Side-chain changes in a nanobody against an IraD/Gp25-like protein

The starting design is a nanobody (VHH) of 123 residues, modelled against an IraD/Gp25-like domain-containing protein from Myxococcia. The target sequence may represent just one domain of that protein.

Target sequence: MSTRGLLSRLEKGHLHPSSHKETPLESITRHLRVLLNTRRGESVSSPGYGILDFNDVVHSYPSALQKIQTSIRTAIQEYEPRLKNVVVVHVPDVHEPAALKFEITAQLALKGSREVLRFRTRVGAGGQLELW

Starting design: QVQLQESGGGLVQPGGSLRLSCAASGFTFGDYFMNWVRQAPGEGREWVSSIRPSGGITYYADSVKGRFTIARDNVKNTLYLLMDSLKSDDTAVYYCARDDPSRVVVSFKHLSWGQGTQVTVSS

All structures here are computed, and every effect on binding is a judgment drawn from a predicted interface, with nothing measured. Residues are numbered sequentially along each chain, without an antibody numbering scheme.

The nanobody sits mainly on the target's strands. In CDR3, V104 and V106 form backbone-to-backbone hydrogen bonds with target R120 and R118, and V105 rests against target L25 and F119. Binder D99 makes salt bridges to both arginines, while S107 and F108 meet target E115. From CDR1, F33 lies against target E103 and R118, and N35 hydrogen bonds to the latter. In CDR2, R52 pairs with target E103, I57 touches target V89, and Y59 covers target V87 and T105. The framework also takes part, with W47 against target Q107 and V116, and E43 and E46 paired with target R114.

Each mutant is made from the best design so far, the incumbent, and compared with it.

1. V104->W, in CDR3, performs on a par with the starting design in silico. Valine lies against target L131 and W132, whereas tryptophan keeps L131 and trades W132 for T29 and T121. The backbone hydrogen bond with target R120 survives. The larger side chain apparently exchanges one set of contacts for another of similar worth, and valine stays.

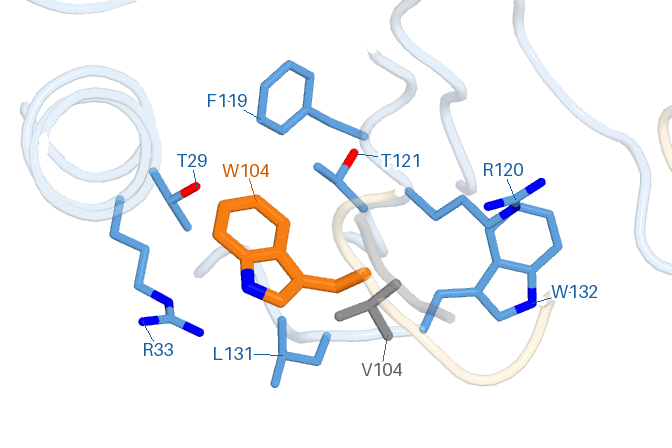
V104->W near target T29, R120, T121, L131 and W132, with the old side chain gray, the new one orange and target residues blue. Throughout, dashed lines are the polar contacts of just the one model drawn; some don't hold up in repeat predictions, and the text doesn't count them.

2. F108->K underperforms the incumbent by a wide margin in silico. This CDR3 phenylalanine lays its ring against target E115 and hydrogen bonds to it through the backbone. With lysine, the nanobody cannot be placed reliably. A positive charge might seem a good partner for glutamate, but the result suggests that the flat ring matters more here.

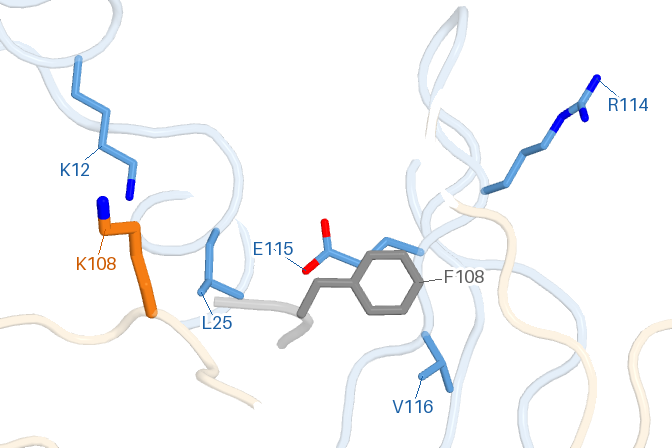
F108->K, laid onto the incumbent's pose, with target R114, E115 and V116 among the residues shown.

3. With L111->M, also in CDR3, the mutant outperforms the incumbent in silico. Leucine has no consistent contact with the target, while methionine just grazes target V116. Its longer, unbranched side chain may reach this nonpolar surface more easily, although so light a touch is at most a partial explanation. M111 is carried forward.

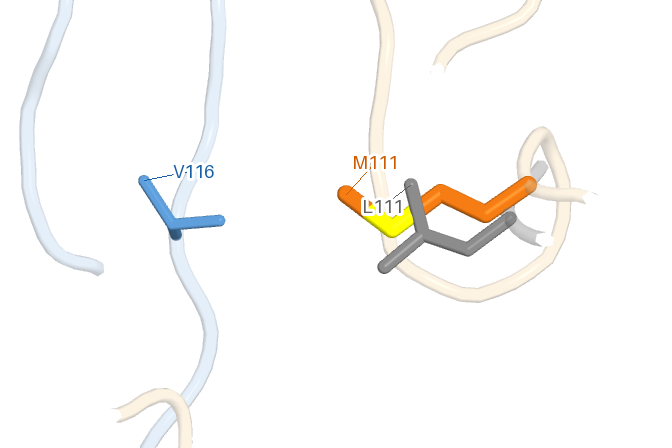
L111->M beside target V116.

4. M111->F comes out level with the new incumbent in silico. The ring settles against target V116, which methionine only brushes. Fuller contact brings no clear predicted benefit, so either nonpolar side chain seems adequate at this edge of the interface. The incumbent keeps methionine.

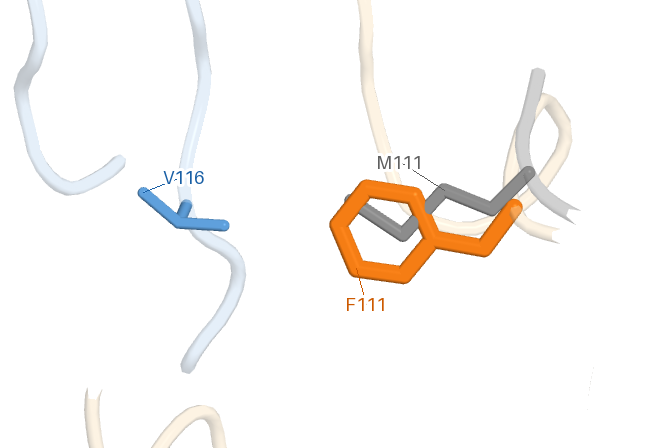
M111->F beside target V116.

5. The CDR3 change D99->N underperforms severely in silico. In the incumbent, aspartate forms a salt bridge with target R118, and the mutant yields no dependable model of the complex. Asparagine is nearly the same size and shape but neutral, which points to the negative charge as the important property.

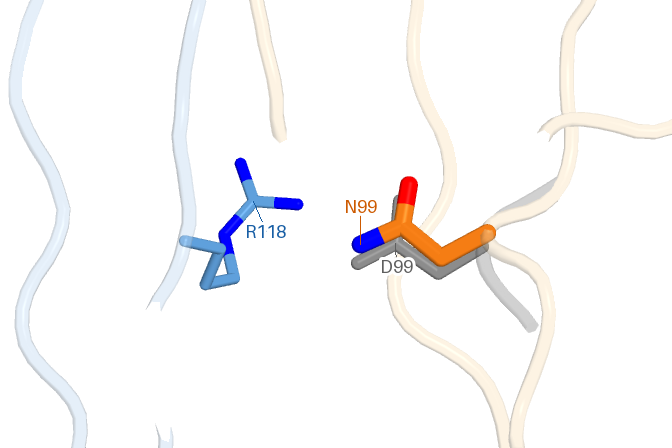
D99->N, overlaid on the incumbent's pose, with target R118.

6. P101->G roughly matches the incumbent in silico. This CDR3 residue hydrogen bonds to target R120 through its backbone, and glycine does so just as proline does. The rigid proline ring therefore appears unnecessary for the contact. With no clear gain, P101 remains.

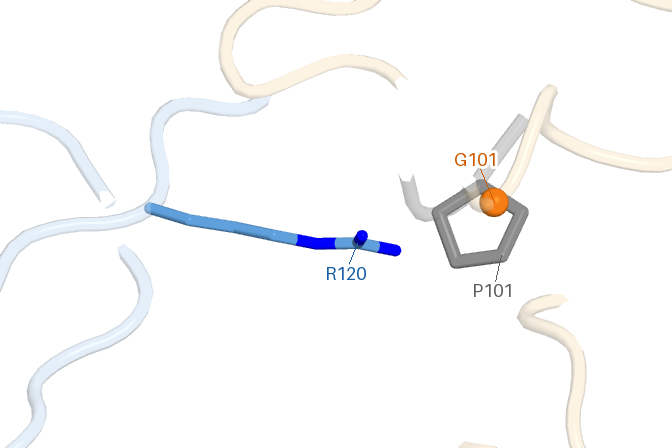
P101->G next to target R120.

7. The mutant carrying D99->W greatly underperforms in silico. Tryptophan cannot replace the salt bridge to target R118, and the prediction settles on no trustworthy arrangement. Aromatic rings can stack against arginine, but nothing suggests that this compensates here. Bulk may add to the trouble, though asparagine implies that losing the charge is enough.

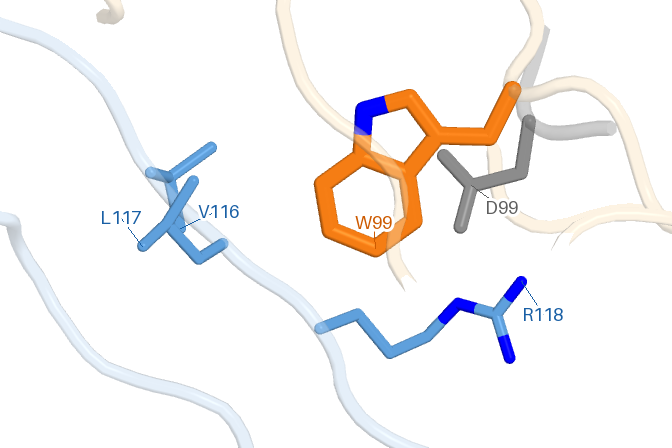
D99->W with target V116, L117 and R118.

8. For P101->I, the result is heavy underperformance in silico. Proline's backbone bonds to target R120, but the isoleucine mutant is too uncertainly placed for its contacts to be read. Since glycine is tolerated, removing proline is unlikely to be the cause. More plausibly, a bulky side chain that branches next to the backbone crowds the loop or alters its shape.

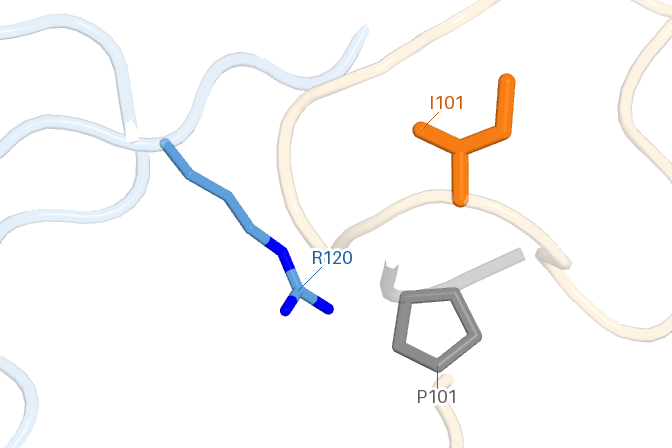
P101->I, set onto the incumbent's pose, near target R120.

9. F108->R leaves the design far behind the incumbent in silico. The ring that lies against target E115 is gone, and no convincing complex emerges. Arginine and lysine thus fare alike. Both may suffer from the loss of aromatic packing, and perhaps from bringing a positive charge near target R114.

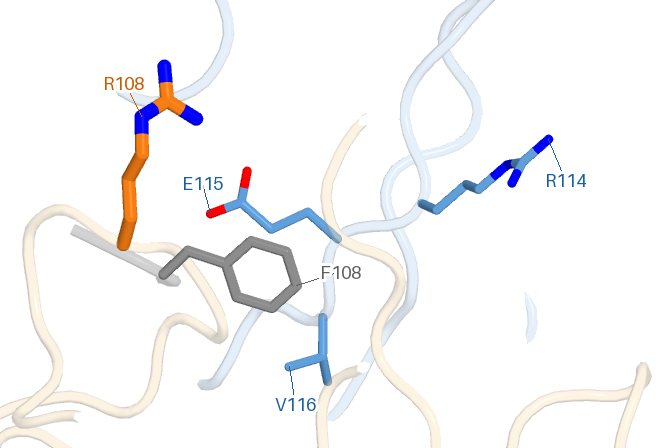
F108->R, superimposed on the incumbent's pose, with target R114, E115 and V116.

10. D99->Y underperforms drastically in silico. The salt bridge to target R118 is again removed, and the nanobody's position becomes uncertain. Tyrosine offers a ring and a hydroxyl but no charge. Neutral replacements of very different sizes share this outcome, strengthening the inference that the arginine needs an acidic partner.

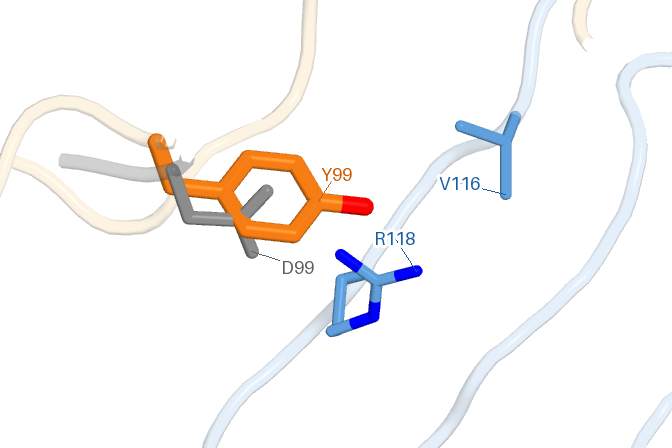
D99->Y, laid onto the incumbent's pose, with target V116 and R118.

11. In CDR2, G56->D outperforms the incumbent in silico. Neither glycine nor aspartate keeps up any contact with the target, so the contacts do not explain the gain. An effect on loop shape or overall charge is possible but unproven. D56 joins M111 in the incumbent.

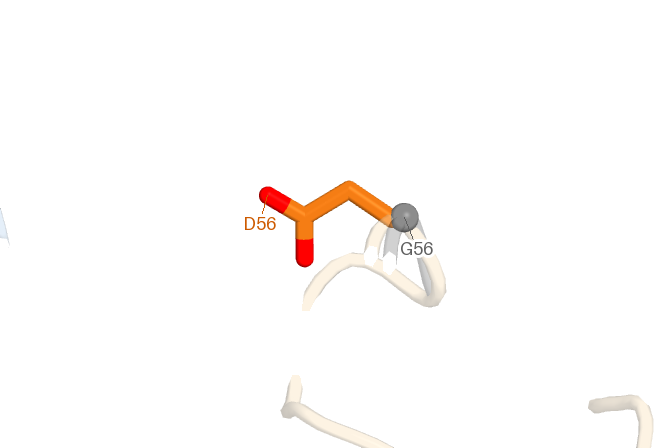
G56->D, with no target residue close enough to be drawn.

12. F108->Y underperforms in silico, though less severely than lysine or arginine at this position. Tyrosine preserves both the ring contact and the backbone hydrogen bond with target E115, and adds a hydrogen bond to the backbone of target R114. An extra bond need not be a net gain: the hydroxyl may cost more to strip of water than it returns. Phenylalanine stays.

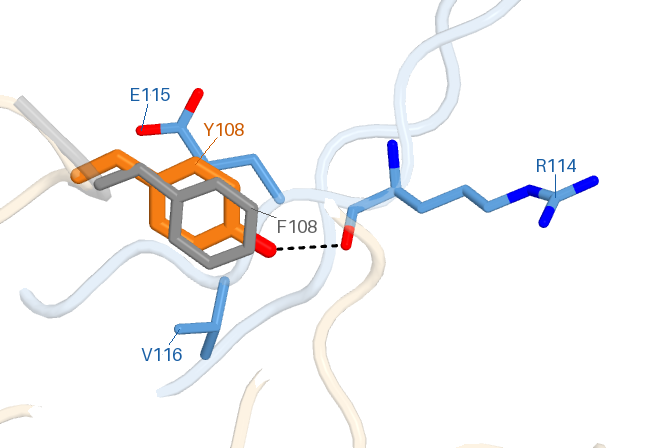
F108->Y alongside target R114, E115 and V116.

13. H110->Y, in CDR3, makes little difference in silico. Histidine has a glancing contact with target L25, while tyrosine has no lasting contact at all. Elsewhere, the backbone hydrogen bond between binder V104 and target R120 disappears. The remaining interface seems able to absorb both losses, but the change offers no advantage and H110 is retained.

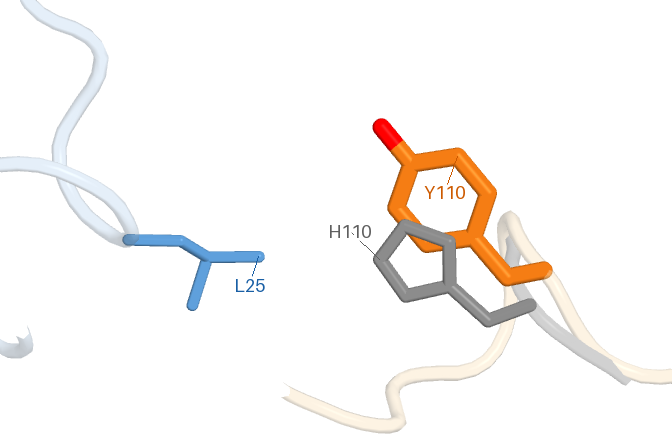
H110->Y near target L25.

14. The V104->G mutant outperforms the incumbent in silico. Glycine gives up valine's contacts with target L131 and W132, yet its backbone still hydrogen bonds to target R120. Together with the neutral result for tryptophan, this suggests that side-chain packing here counts for little. Glycine's flexibility may let CDR3 lie more comfortably along the target strand. G104 is carried forward with D56 and M111.

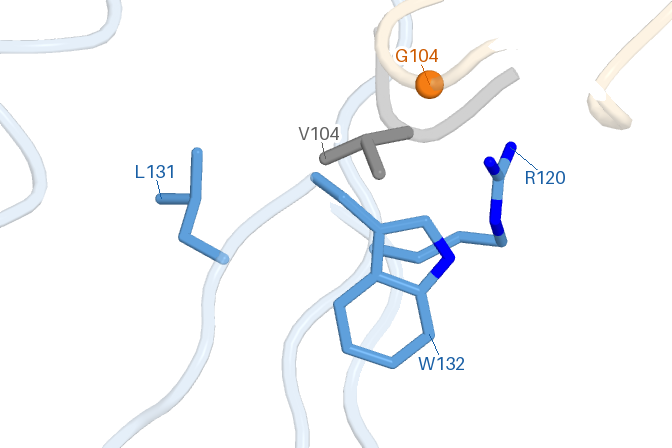
V104->G with target R120, L131 and W132.

15. F33->K, in CDR1, underperforms the updated incumbent in silico. Lysine still touches target E103 and R118 and adds a salt bridge to E103, while the backbone of binder S102 gains a hydrogen bond to target R120. The ring probably covers this charged pair better than a flexible chain, and lysine may also be repelled by target R118. F33 is kept.

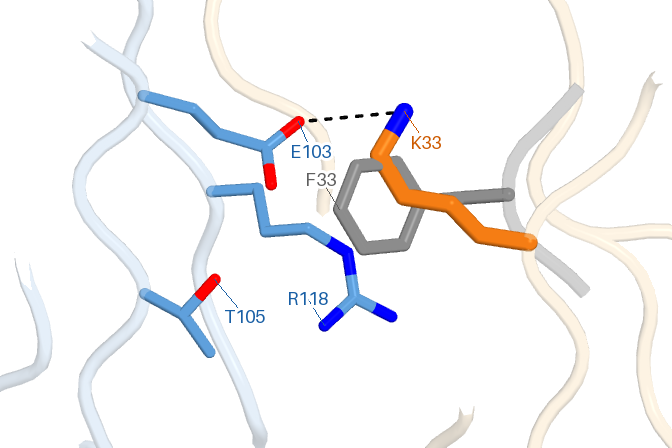
F33->K among target E103, T105 and R118.

16. With Y59->N, in CDR2, the design underperforms in silico. Tyrosine spans target V87 and T105, whereas the shorter asparagine reaches only V87. A backbone hydrogen bond from binder S102 to target R120 appears here too, without making up the difference. A broad ring seems better suited to this strand surface than a small polar amide, and Y59 stays.

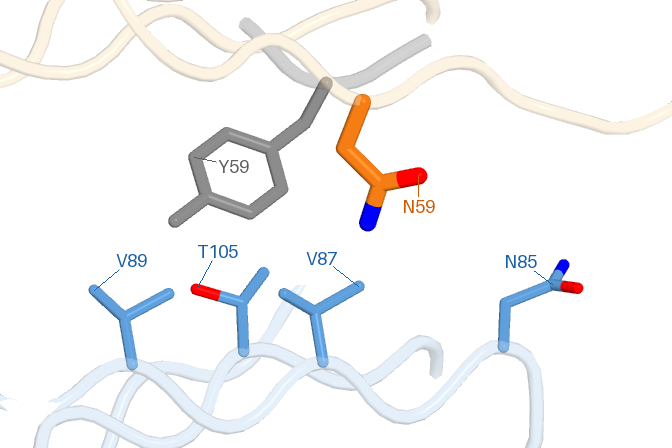
Y59->N facing target N85, V87, V89 and T105.

The best design of the series is mutant 14, which carries G56->D + V104->G + L111->M. It far outperforms the starting design in silico, and its interface is predicted with confidence.

Final design: QVQLQESGGGLVQPGGSLRLSCAASGFTFGDYFMNWVRQAPGEGREWVSSIRPSGDITYYADSVKGRFTIARDNVKNTLYLLMDSLKSDDTAVYYCARDDPSRGVVSFKHMSWGQGTQVTVSS

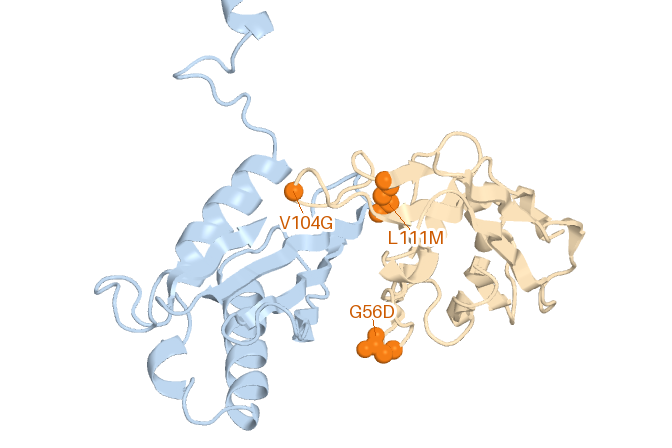
The whole final complex, with the target pale blue, the binder pale orange and the side chains that differ from the start as orange spheres.

The predictions favor a binder whose CDR3 follows the target strand from E115 to R120, held by backbone hydrogen bonds from binder positions 101, 104, 106 and 108. The strongest side-chain preferences are for aspartate at binder position 99, opposite target R118, and phenylalanine at 108, against target E115. Aromatic rings are also preferred at 33, over target E103 and R118, and at 59, across target V87 and T105, although each was compared with only one alternative. Binder N35, E43, E46, W47, R52, I57, V105, V106 and S107 also contact the target in the final model, but their preferences are untested.

Around this core, the predictions favor glycine at binder position 104, proline or glycine at 101, and methionine or phenylalanine at 111, within reach of target V116. Aspartate at 56 is favored for reasons the contacts do not reveal. The changes to avoid are neutral residues at 99, a positive charge or an added hydroxyl at 108, isoleucine at 101, lysine at 33 and asparagine at 59. On this surface, predicted binding is better served by keeping the charge pair with target R118 and the existing aromatic contacts than by trading those rings for extra polar bonds.